An aspartate on one helix of the target, next to a run of leucines, was the most distinctive residue of this site: a charge at the edge of a largely hydrophobic surface. The target was an AbiEi antitoxin from Rothia, the transcriptional regulator of a type IV toxin-antitoxin system, and the binder was a 120-residue nanobody. Nothing was measured; all structures and outcomes here were computed.

Target sequence: MTQLETLHRKLLTCQELLARYASRHQFDTAIARGVYRRVARGIYMHRHDWSQLTREEAYLARVLALASSYQGIIFSHSTAAILHGLPFEKLPERVHVYSYHRTRAKDYTVHHGELHLPTETTVLSPGLRITSLERTLNDLSAADSPRTHRVRF

Starting nanobody, numbered sequentially rather than by an antibody scheme: QVQLQESGGGLVQAGGSLRLSCAASGSLSGFVNVGWYRQAPGKEREQVAGILKTGILLYADSVKGRFTISRDNDTVYLQMNSLKPEDTAVYYCAALRPSRDDRYKLDSYWGQGTQVTVSS

Backbone model:
């Protein structure tokens, strides 16, 4: 089972959590007490599970949570590079996407241009849509023209 | 150096199945993406399935749910079910990694390809 699949199993939708409680009030109380951490809009993880995550795992949990919160998101740039398994020197602060929707997630991103061909995107298990390896490298090359950010190889 | 050899292509009726195999003569370690591309006449080559260094699987939208990629050590497989005439192409096994000379370019290693033909 991959790291992404392991993290994905720890994420809980608001609906899944509400089904575990007798009332909305009991769910709200659990949230207020810090039993669950909100990772994205309507997506939670148990506090203990969250506390065990590395910084990279926490980043990937945010990526998975964002994908669960919104339709039509395509991860790009440094986010896609990490998902492709390319080496990196620094974990990015933001999740990078192409999307038509405004996201309200913490540390959300910028979307630019259009994806012209179906071959510019691909689907990772467990259902993440990302830019292809070639498009990802091209996007990073263009973004790194002023050389303010690097993806290590 | 790695050399890749495909097998398992052929002629099949629409709705049928084929299983492609790719034997690697060398280590696939260090490659970020190992998998299958296809090219139909007059079209751009596209990746249909891949296995990332992390073990994560990827699929093109056009084959998701019909094709399954798997790997056993240095052999990579593509199970193709519910085949359609538009799946007709030369299928290539490929292993890709970032170039040592330019971090924005790929080094790629390819098999010679195997023809898959899906008749109506």
């Amino acid at each position: 089972m991959t790291q992404l699949e392991t993290l994905h199993r720890k994420l809980l939708t608001c609906q899944e959590l509400l089904a575990r409680y007798a009332s909305r009030h009991q769910f709200d109380t659990a949230i207020a007490r810090g039993v669950y951490r909100r990772v994205a809009r309507g997506i939670y993880m148990h506090r203990h599970d969250w506390s065990q995550l590395t910084r990279e795992e926490a980043y990937l949990a945010r990526v998975l949570a964002l994908a669960s919160s919104y339709q039509g998101i395509i991860f790009s740039h440094s986010t896609a590079a990490i998902l492709h398994g390319l080496p990196f020197e620094k974990l990015p602060e933001r999740v990078h996407v192409y999307s038509y929707h405004r996201t309200r997630a913490k540390d959300y991103t910028v979307h630019h241009g259009e994806l012209h061909l179906p071959t510019e995107t691909t689907v990772l298990s467990p259902g993440l849509r990302i830019t292809s390896l070639e498009r990802t490298l091209n996007d990073l090359s263009a973004a790194d023209s002023p050389r303010t950010h690097r993806v290590r190889f | 150096q790695v050399q890749l050899q495909e097998s398992g292509g052929g002629l099949v009726q629409a709705g049928g199945s084929l299983r492609l195999s790719c034997a690697a003569s060398g280590s696939l370690s260090g490659f970020v993406n190992v998998g299958w591309y296809r090219q139909a006449p007059g079209k751009e080559r596209e990746q249909v399935a891949g296995i990332l260094k992390t073990g994560i699987l990827l699929y093109a939208d056009s084959v998701k749910g019909r094709f399954t990629i798997s790997r056993d050590n240095d052999t990579v497989y593509l199970q193709m079910n519910s085949l359609k005439p538009e799946d007709t192409a030369v299928y290539y096994c490929a292993a890709l990694r970032p170039s040592r000379d330019d971090r924005y370019k790929l080094d790629s290693y390819w098999g010679q390809g195997t023809q898959v033909t899906v008749s109506s």

In the starting model, the binder's CDR3 met that aspartate, Asp144, with Arg103 and Tyr104, while its Leu106 lay against target Leu133 and Leu137. In CDR2, Leu57 and Tyr59 paired through the backbone with target Ser125 and Val123, and Leu52, Ile56 and Leu58 added hydrophobic packing. Framework Asp61 formed a salt bridge with target Arg129. This was the first working design, and every mutation below was made in the binder.

## Leu52 to Lys

What Leu52 to Lys did to predicted binding was reduce it sharply. The leucine had rested against target His84, and with lysine the nanobody could not be placed reliably. The likely cost was putting a charge where a nonpolar side chain had been sheltered.

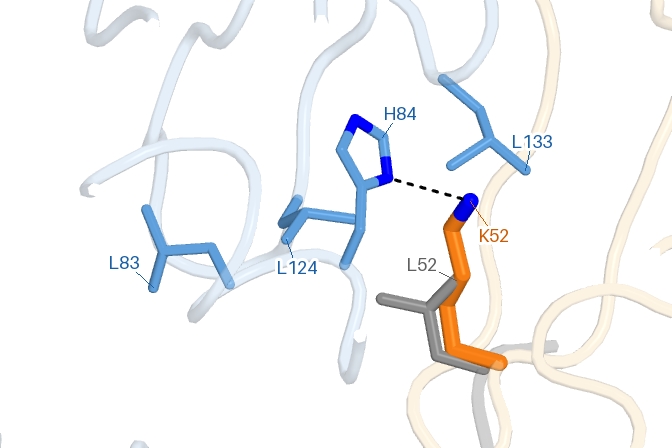
Leu52 to Lys near target His84 and Leu124, with the old side chain gray, the new one orange and target residues blue. Each close-up shows one of several predicted models, with close polar atoms joined by dashes; the text counts only contacts that most of the models share.

## Val32 to Leu, Arg103 to Gln

The predicted affinity conferred by Val32 to Leu with Arg103 to Gln trailed far behind that of the working design. Val32, in CDR1, had grazed target His84, Gly85 and Leu86, and Arg103 had formed a salt bridge with target Asp144. No dependable complex emerged, so the lost charge could not be separated from the added bulk.

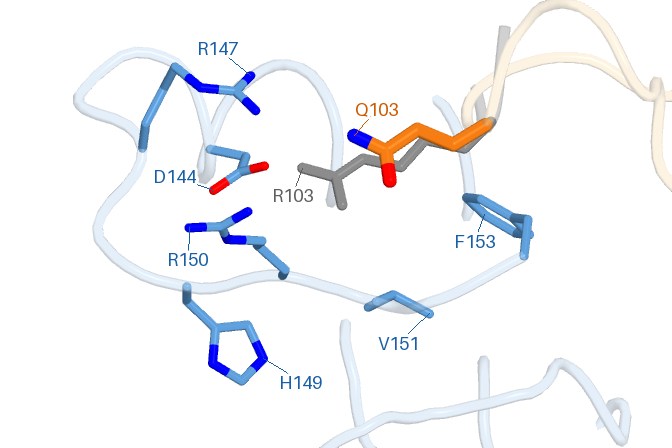
Arg103 to Gln, overlaid on the earlier design's pose, near target Asp144 and Arg147.

## Tyr59 to Trp, Tyr104 to Pro

For the variant with Tyr59 to Trp and Tyr104 to Pro, computed affinity declined. Tryptophan kept the backbone hydrogen bonds and added packing against target Val123 and Ser125, though binder Lys64 lost its contact with that valine. Tyr104 had covered target Leu140, Ser141 and Asp144 and hydrogen-bonded to the aspartate, whereas proline only brushed Leu137 and Ser141. That looked the likelier source of the loss.

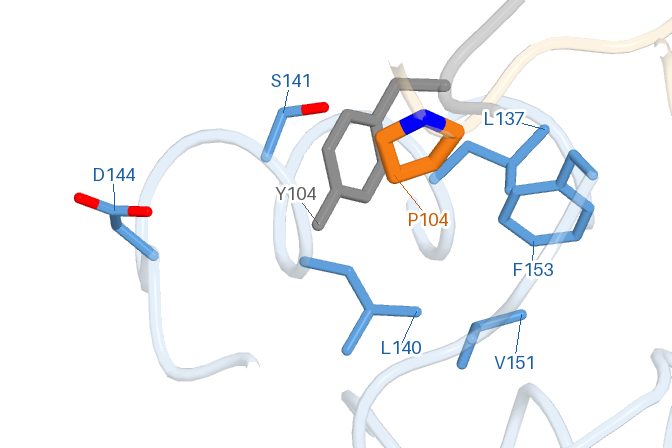
Tyr104 to Pro beside target Leu137, Leu140, Ser141 and Asp144.

## Arg103 to Gly, Tyr104 to Ile

The complex bearing Arg103 to Gly and Tyr104 to Ile was predicted to be far looser than with the working design. The binder had no well-defined position on the target. Neither new residue could offer target Asp144 a charge or a side-chain hydrogen bond, which plausibly left CDR3 without a polar anchor.

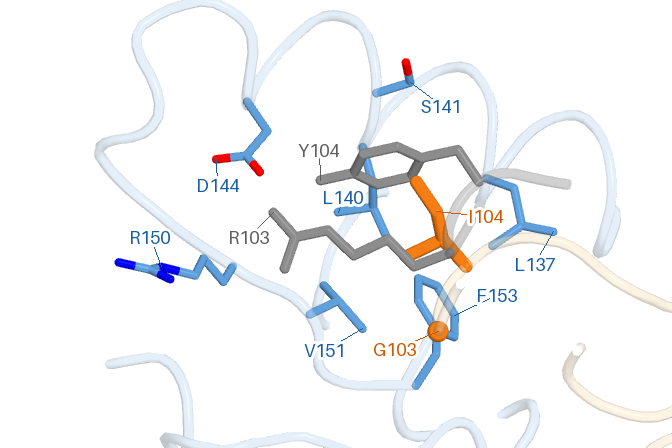
Arg103 to Gly and Tyr104 to Ile, superimposed on the earlier design's pose, near target Leu140, Ser141 and Asp144.

## Tyr104 to His

The Tyr104 to His variant showed greatly reduced binding in the prediction, with no trustworthy docked arrangement. Here the tyrosine was changed alone. Histidine is also aromatic and can hydrogen-bond, but it is shorter and more polar, and probably could not both cover target Leu140 and reach Asp144.

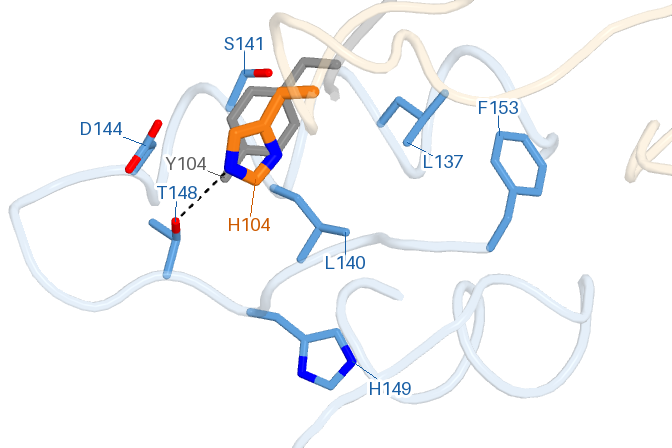
Tyr104 to His beside target Leu140, Ser141 and Asp144.

## Leu57 to Ile

Introducing Leu57 to Ile brought a steep decline in modelled binding. Both residues made the same main-chain hydrogen bond with target Ser125, so the contacts did not explain it. Branching closer to the backbone may have disturbed the nanobody's own packing.

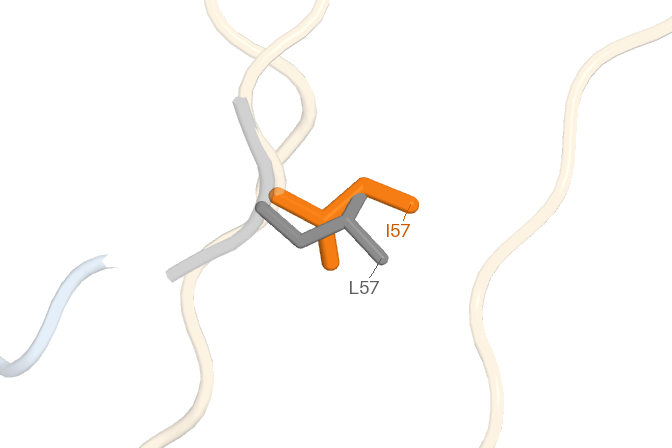
Leu57 to Ile, with no target residue near enough to be drawn.

## Leu52 to Ser

The effect of Leu52 to Ser on predicted binding was to reduce it severely. Serine is probably too small to replace leucine against target His84, and the model found no convincing complex. A long charged residue and a short polar one had now fared alike, suggesting a need for hydrophobic bulk here.

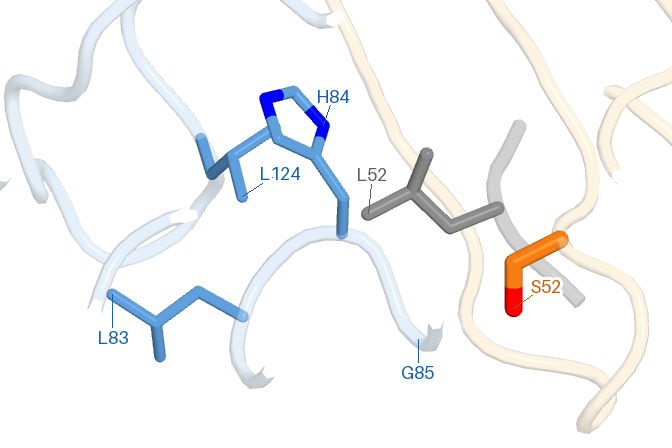
Leu52 to Ser near target Leu83, His84, Gly85 and Leu124.

## Thr54 to Ala

The computed affinity with Thr54 to Ala fell short of the working design's. Threonine had only skimmed target Thr2, and alanine made no lasting contact, although binder Leu58 gained packing against target Thr122. So faint a lost contact hardly explained the result; the threonine may have helped shape the CDR2 turn.

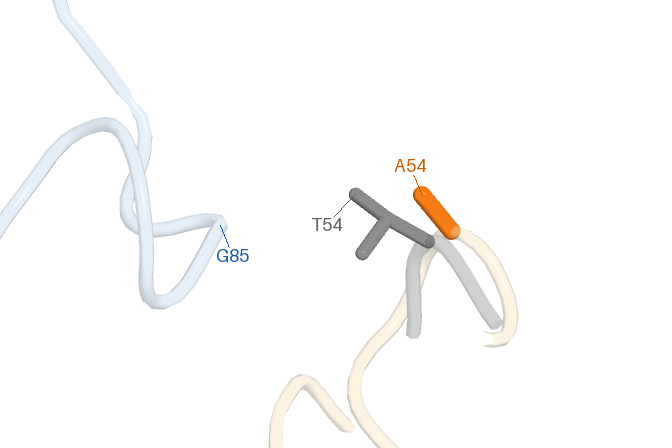
Thr54 to Ala near target Gly85.

## Tyr59 to Leu, Arg103 to Leu

With Tyr59 to Leu and Arg103 to Leu, predicted affinity dropped. Position 59 lost its backbone hydrogen bonds to target Thr122 and Val123, and binder Lys64 again came off that valine. Since tryptophan had kept those bonds, an aromatic ring may help seat this strand. Leu103 traded the salt bridge to target Asp144 for packing against Phe153, so either mutation could have been responsible.

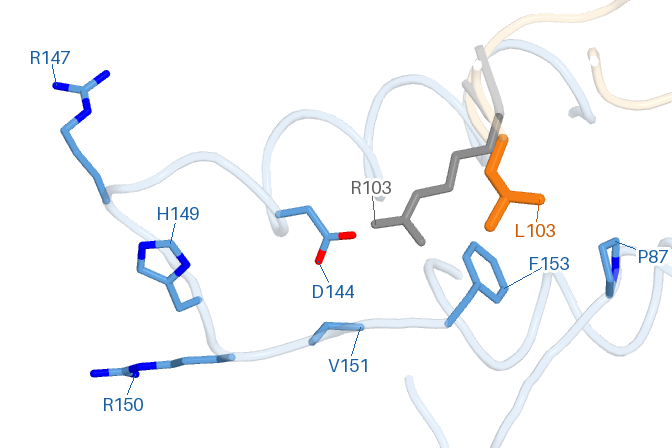
Arg103 to Leu near target Asp144 and Phe153.

## Tyr104 to Trp, Leu106 to Val

The complex carrying Tyr104 to Trp and Leu106 to Val was expected to be much looser than with the working design. Its geometry was too uncertain to read new contacts. Tryptophan lacks the hydroxyl that suited target Asp144, and valine has less reach toward target Leu133 and Leu137. Earlier variants cast more suspicion on the loss of tyrosine.

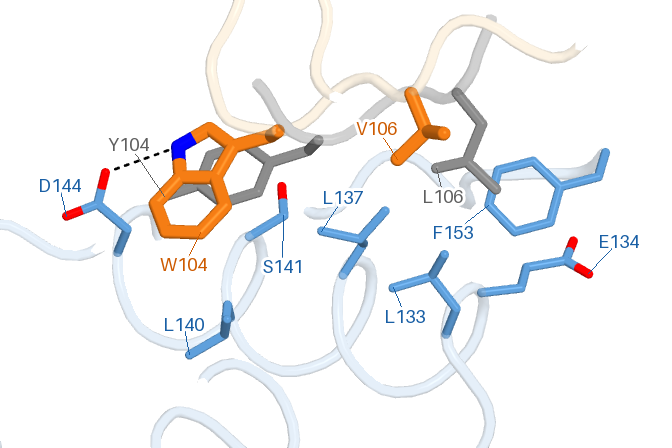
Tyr104 to Trp and Leu106 to Val along target Leu133, Leu137, Leu140 and Asp144.

## Val32 to Ile

The Val32 to Ile variant showed improved predicted binding. Where valine had made only glancing contact with target His84, Gly85 and Leu86, isoleucine settled against Leu86. One extra carbon apparently closed a hydrophobic gap while preserving the branched shape near the backbone. This variant replaced the starting nanobody as the working design.

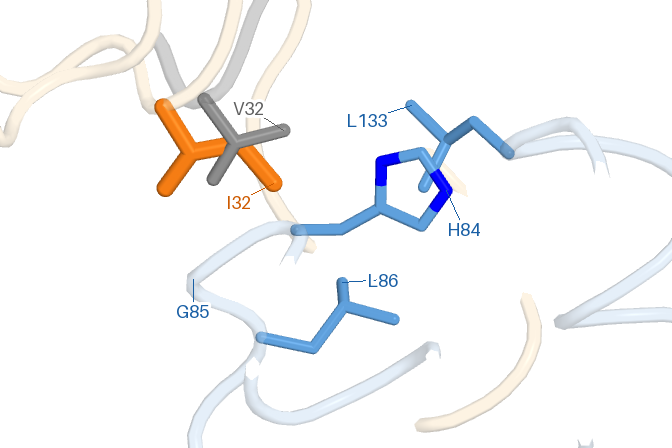
Val32 to Ile beside target His84, Gly85, Leu86 and Leu133.

## Gly55 to Arg, Tyr104 to Ala

Introducing Gly55 to Arg and Tyr104 to Ala gave a large decline in computed binding, and no reliable placement of the nanobody. Alanine removed the ring and hydroxyl that had engaged the target helix. Arginine may also have crowded a turn where glycine had lightly touched target Thr2.

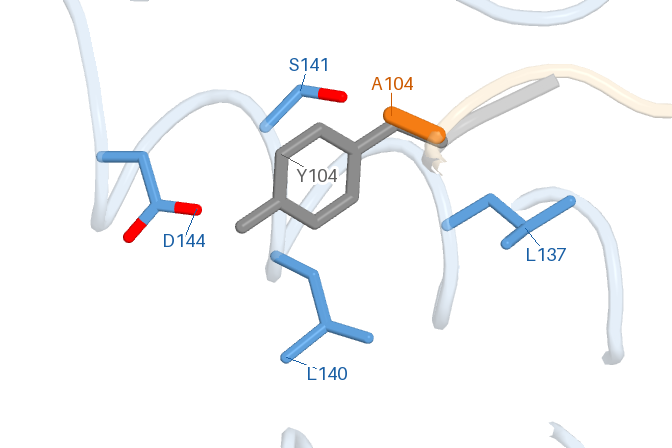
Tyr104 to Ala beside target Leu137, Leu140, Ser141 and Asp144.

## Ile56 to Leu, Leu106 to Val

What Ile56 to Leu and Leu106 to Val together did to predicted binding was improve it. Leu56 kept isoleucine's contacts with target Thr2, Leu4 and Leu124, while Val106 held target Leu137 but gave up Leu133. Nothing in those contacts accounted for the gain, though it suggested that tryptophan had been the trouble when Val106 first appeared. Both mutations joined Ile32 in the working design.

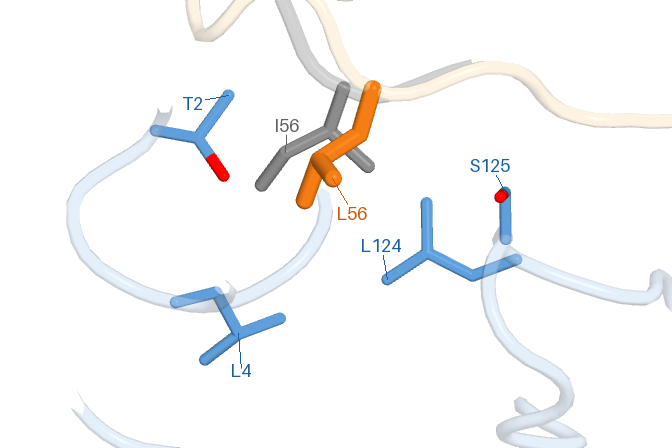
Ile56 to Leu among target Thr2, Leu4, Leu124 and Ser125.

## Leu56 to His, Leu96 to Val

The modelled affinity conferred by Leu56 to His and Leu96 to Val trailed that of the working design. Histidine retained the packing against target Thr2, Leu4 and Leu124 and added a hydrogen bond to the Leu4 backbone. Binder position 96 stayed in marginal contact with target Leu133. Stripping water from histidine may have cost more than the bond repaid, or the shorter valine may have supported CDR3 less well.

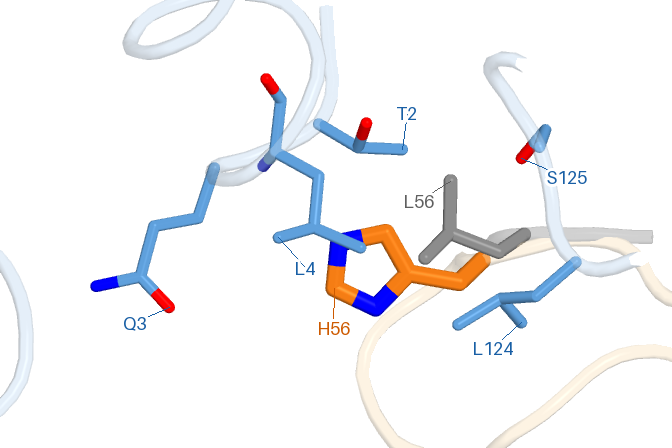
Leu56 to His near target Thr2, Leu4 and Leu124.

## Leu56 to Gly, Ser108 to Gly

For the variant with Leu56 to Gly and Ser108 to Gly, predicted affinity improved. Gly56 gave up leucine's packing and merely grazed target Thr2, Leu124 and Ser125, and position 108 had no persistent target contact before or after. These contacts left the gain unexplained, although glycine's backbone freedom might have let either loop settle better. Both mutations were carried forward.

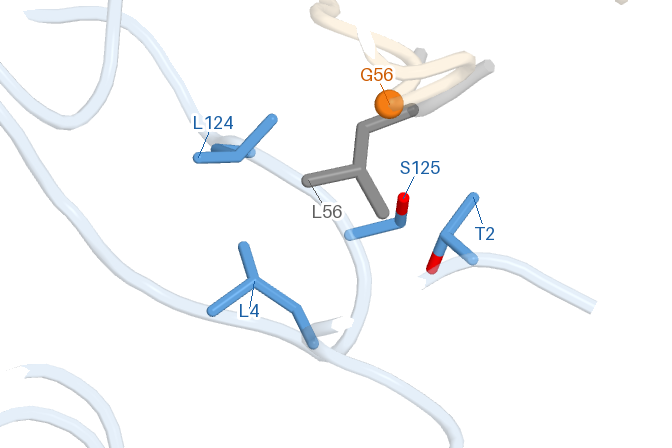
Leu56 to Gly near target Thr2, Leu4, Leu124 and Ser125.

## Pro98 to Ile, Lys105 to Phe

The complex bearing Pro98 to Ile and Lys105 to Phe was predicted to be about as tight as with the working design. Isoleucine lay against target Pro87, as proline had. Lys105 had scarcely reached target Leu137, whereas phenylalanine packed against target Arg150 and Arg152.

Elsewhere, binder Glu46 and Tyr104 picked up target Thr119 and Arg147, respectively, and Val106 made a main-chain hydrogen bond with target Arg150. But Ile32 left target Leu86, and Tyr104 left target Leu140 and Ser141. Gains and losses seemingly cancelled, and neither mutation was kept.

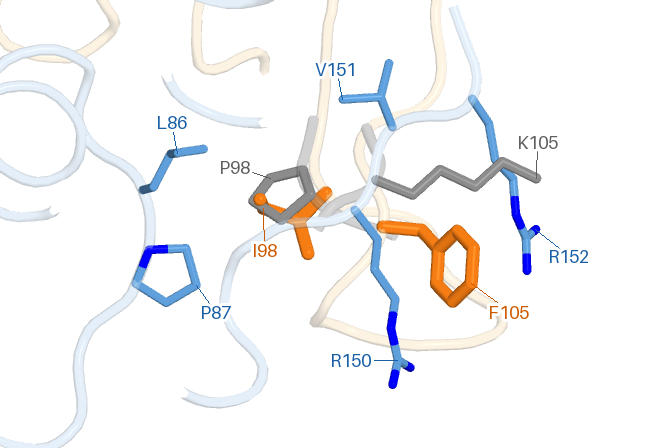
Pro98 to Ile and Lys105 to Phe near target Pro87, Arg150 and Arg152.

## Leu96 to Ser, Val106 to Leu

Introducing Leu96 to Ser and Val106 to Leu produced a decline in predicted binding. In the working design, Val106 by now contacted target Leu133, Leu137 and Phe153, and Leu96 brushed target Leu133 and Phe153. Both positions lost the phenylalanine. Binder Ile32 gained target Leu133, but Leu52 and Pro98 came away from target Leu124 and Pro87, suggesting a wider shift that could not be assigned to either mutation alone.

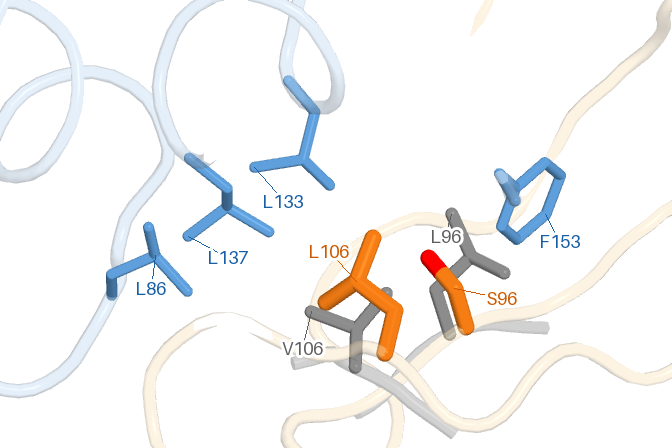
Leu96 to Ser and Val106 to Leu near target Leu86, Leu133, Leu137 and Phe153.

## What the target wanted

The best design carried Val32 to Ile, Ile56 to Gly (by way of leucine), Leu106 to Val and Ser108 to Gly. It was predicted to bind far better than the starting nanobody, with a confidently modelled interface.

Final sequence: QVQLQESGGGLVQAGGSLRLSCAASGSLSGFINVGWYRQAPGKEREQVAGILKTGGLLYADSVKGRFTISRDNDTVYLQMNSLKPEDTAVYYCAALRPSRDDRYKVDGYWGQGTQVTVSS

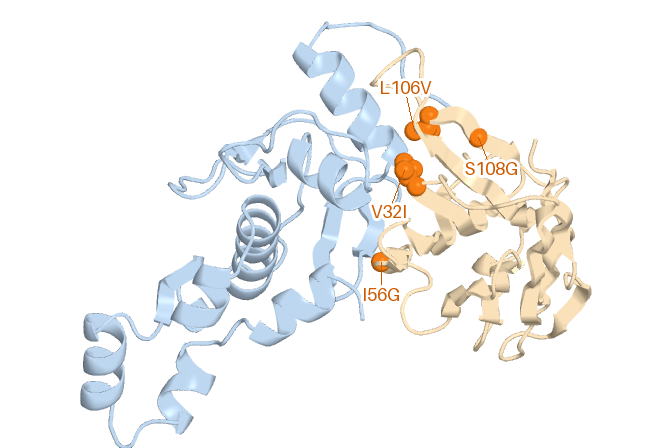
The final complex, with the target pale blue, the binder pale orange and side chains that differ from the start as orange spheres.

The predictions favored a binder whose CDR2 backbone, at Leu57 and Tyr59, hydrogen-bonded to target Thr122, Val123 and Ser125. Around that pairing, Leu58 and Lys64 packed against target Leu124 and Val123, and Asp61 answered the charge of target Arg129. On the helix they favored tyrosine at binder position 104, packed against target Leu140 and Ser141 and hydrogen-bonded to Asp144. Every variant that replaced it fared worse. The case for Arg103 was weaker, since it was never changed alone and its salt bridge was not among the final contacts.

The rest of the site favored closely fitted nonpolar side chains: Ile32 on target Leu86, Leu52 on target His84 and Leu124, Pro98 on target Pro87, and Val106 on target Leu133, Leu137 and Phe153. Framework Trp110 also packed against that phenylalanine, while binder Arg45 hydrogen-bonded to its backbone. Glycines at 56 and 108 were favored as a pair, so neither position needed bulk.

The predictions argued against charged or small polar residues at binder position 52, isoleucine at 57, alanine at 54 and, less certainly, shortening Leu96. They also gave no reward for extra contacts that came at the expense of the packing by Ile32 and Tyr104.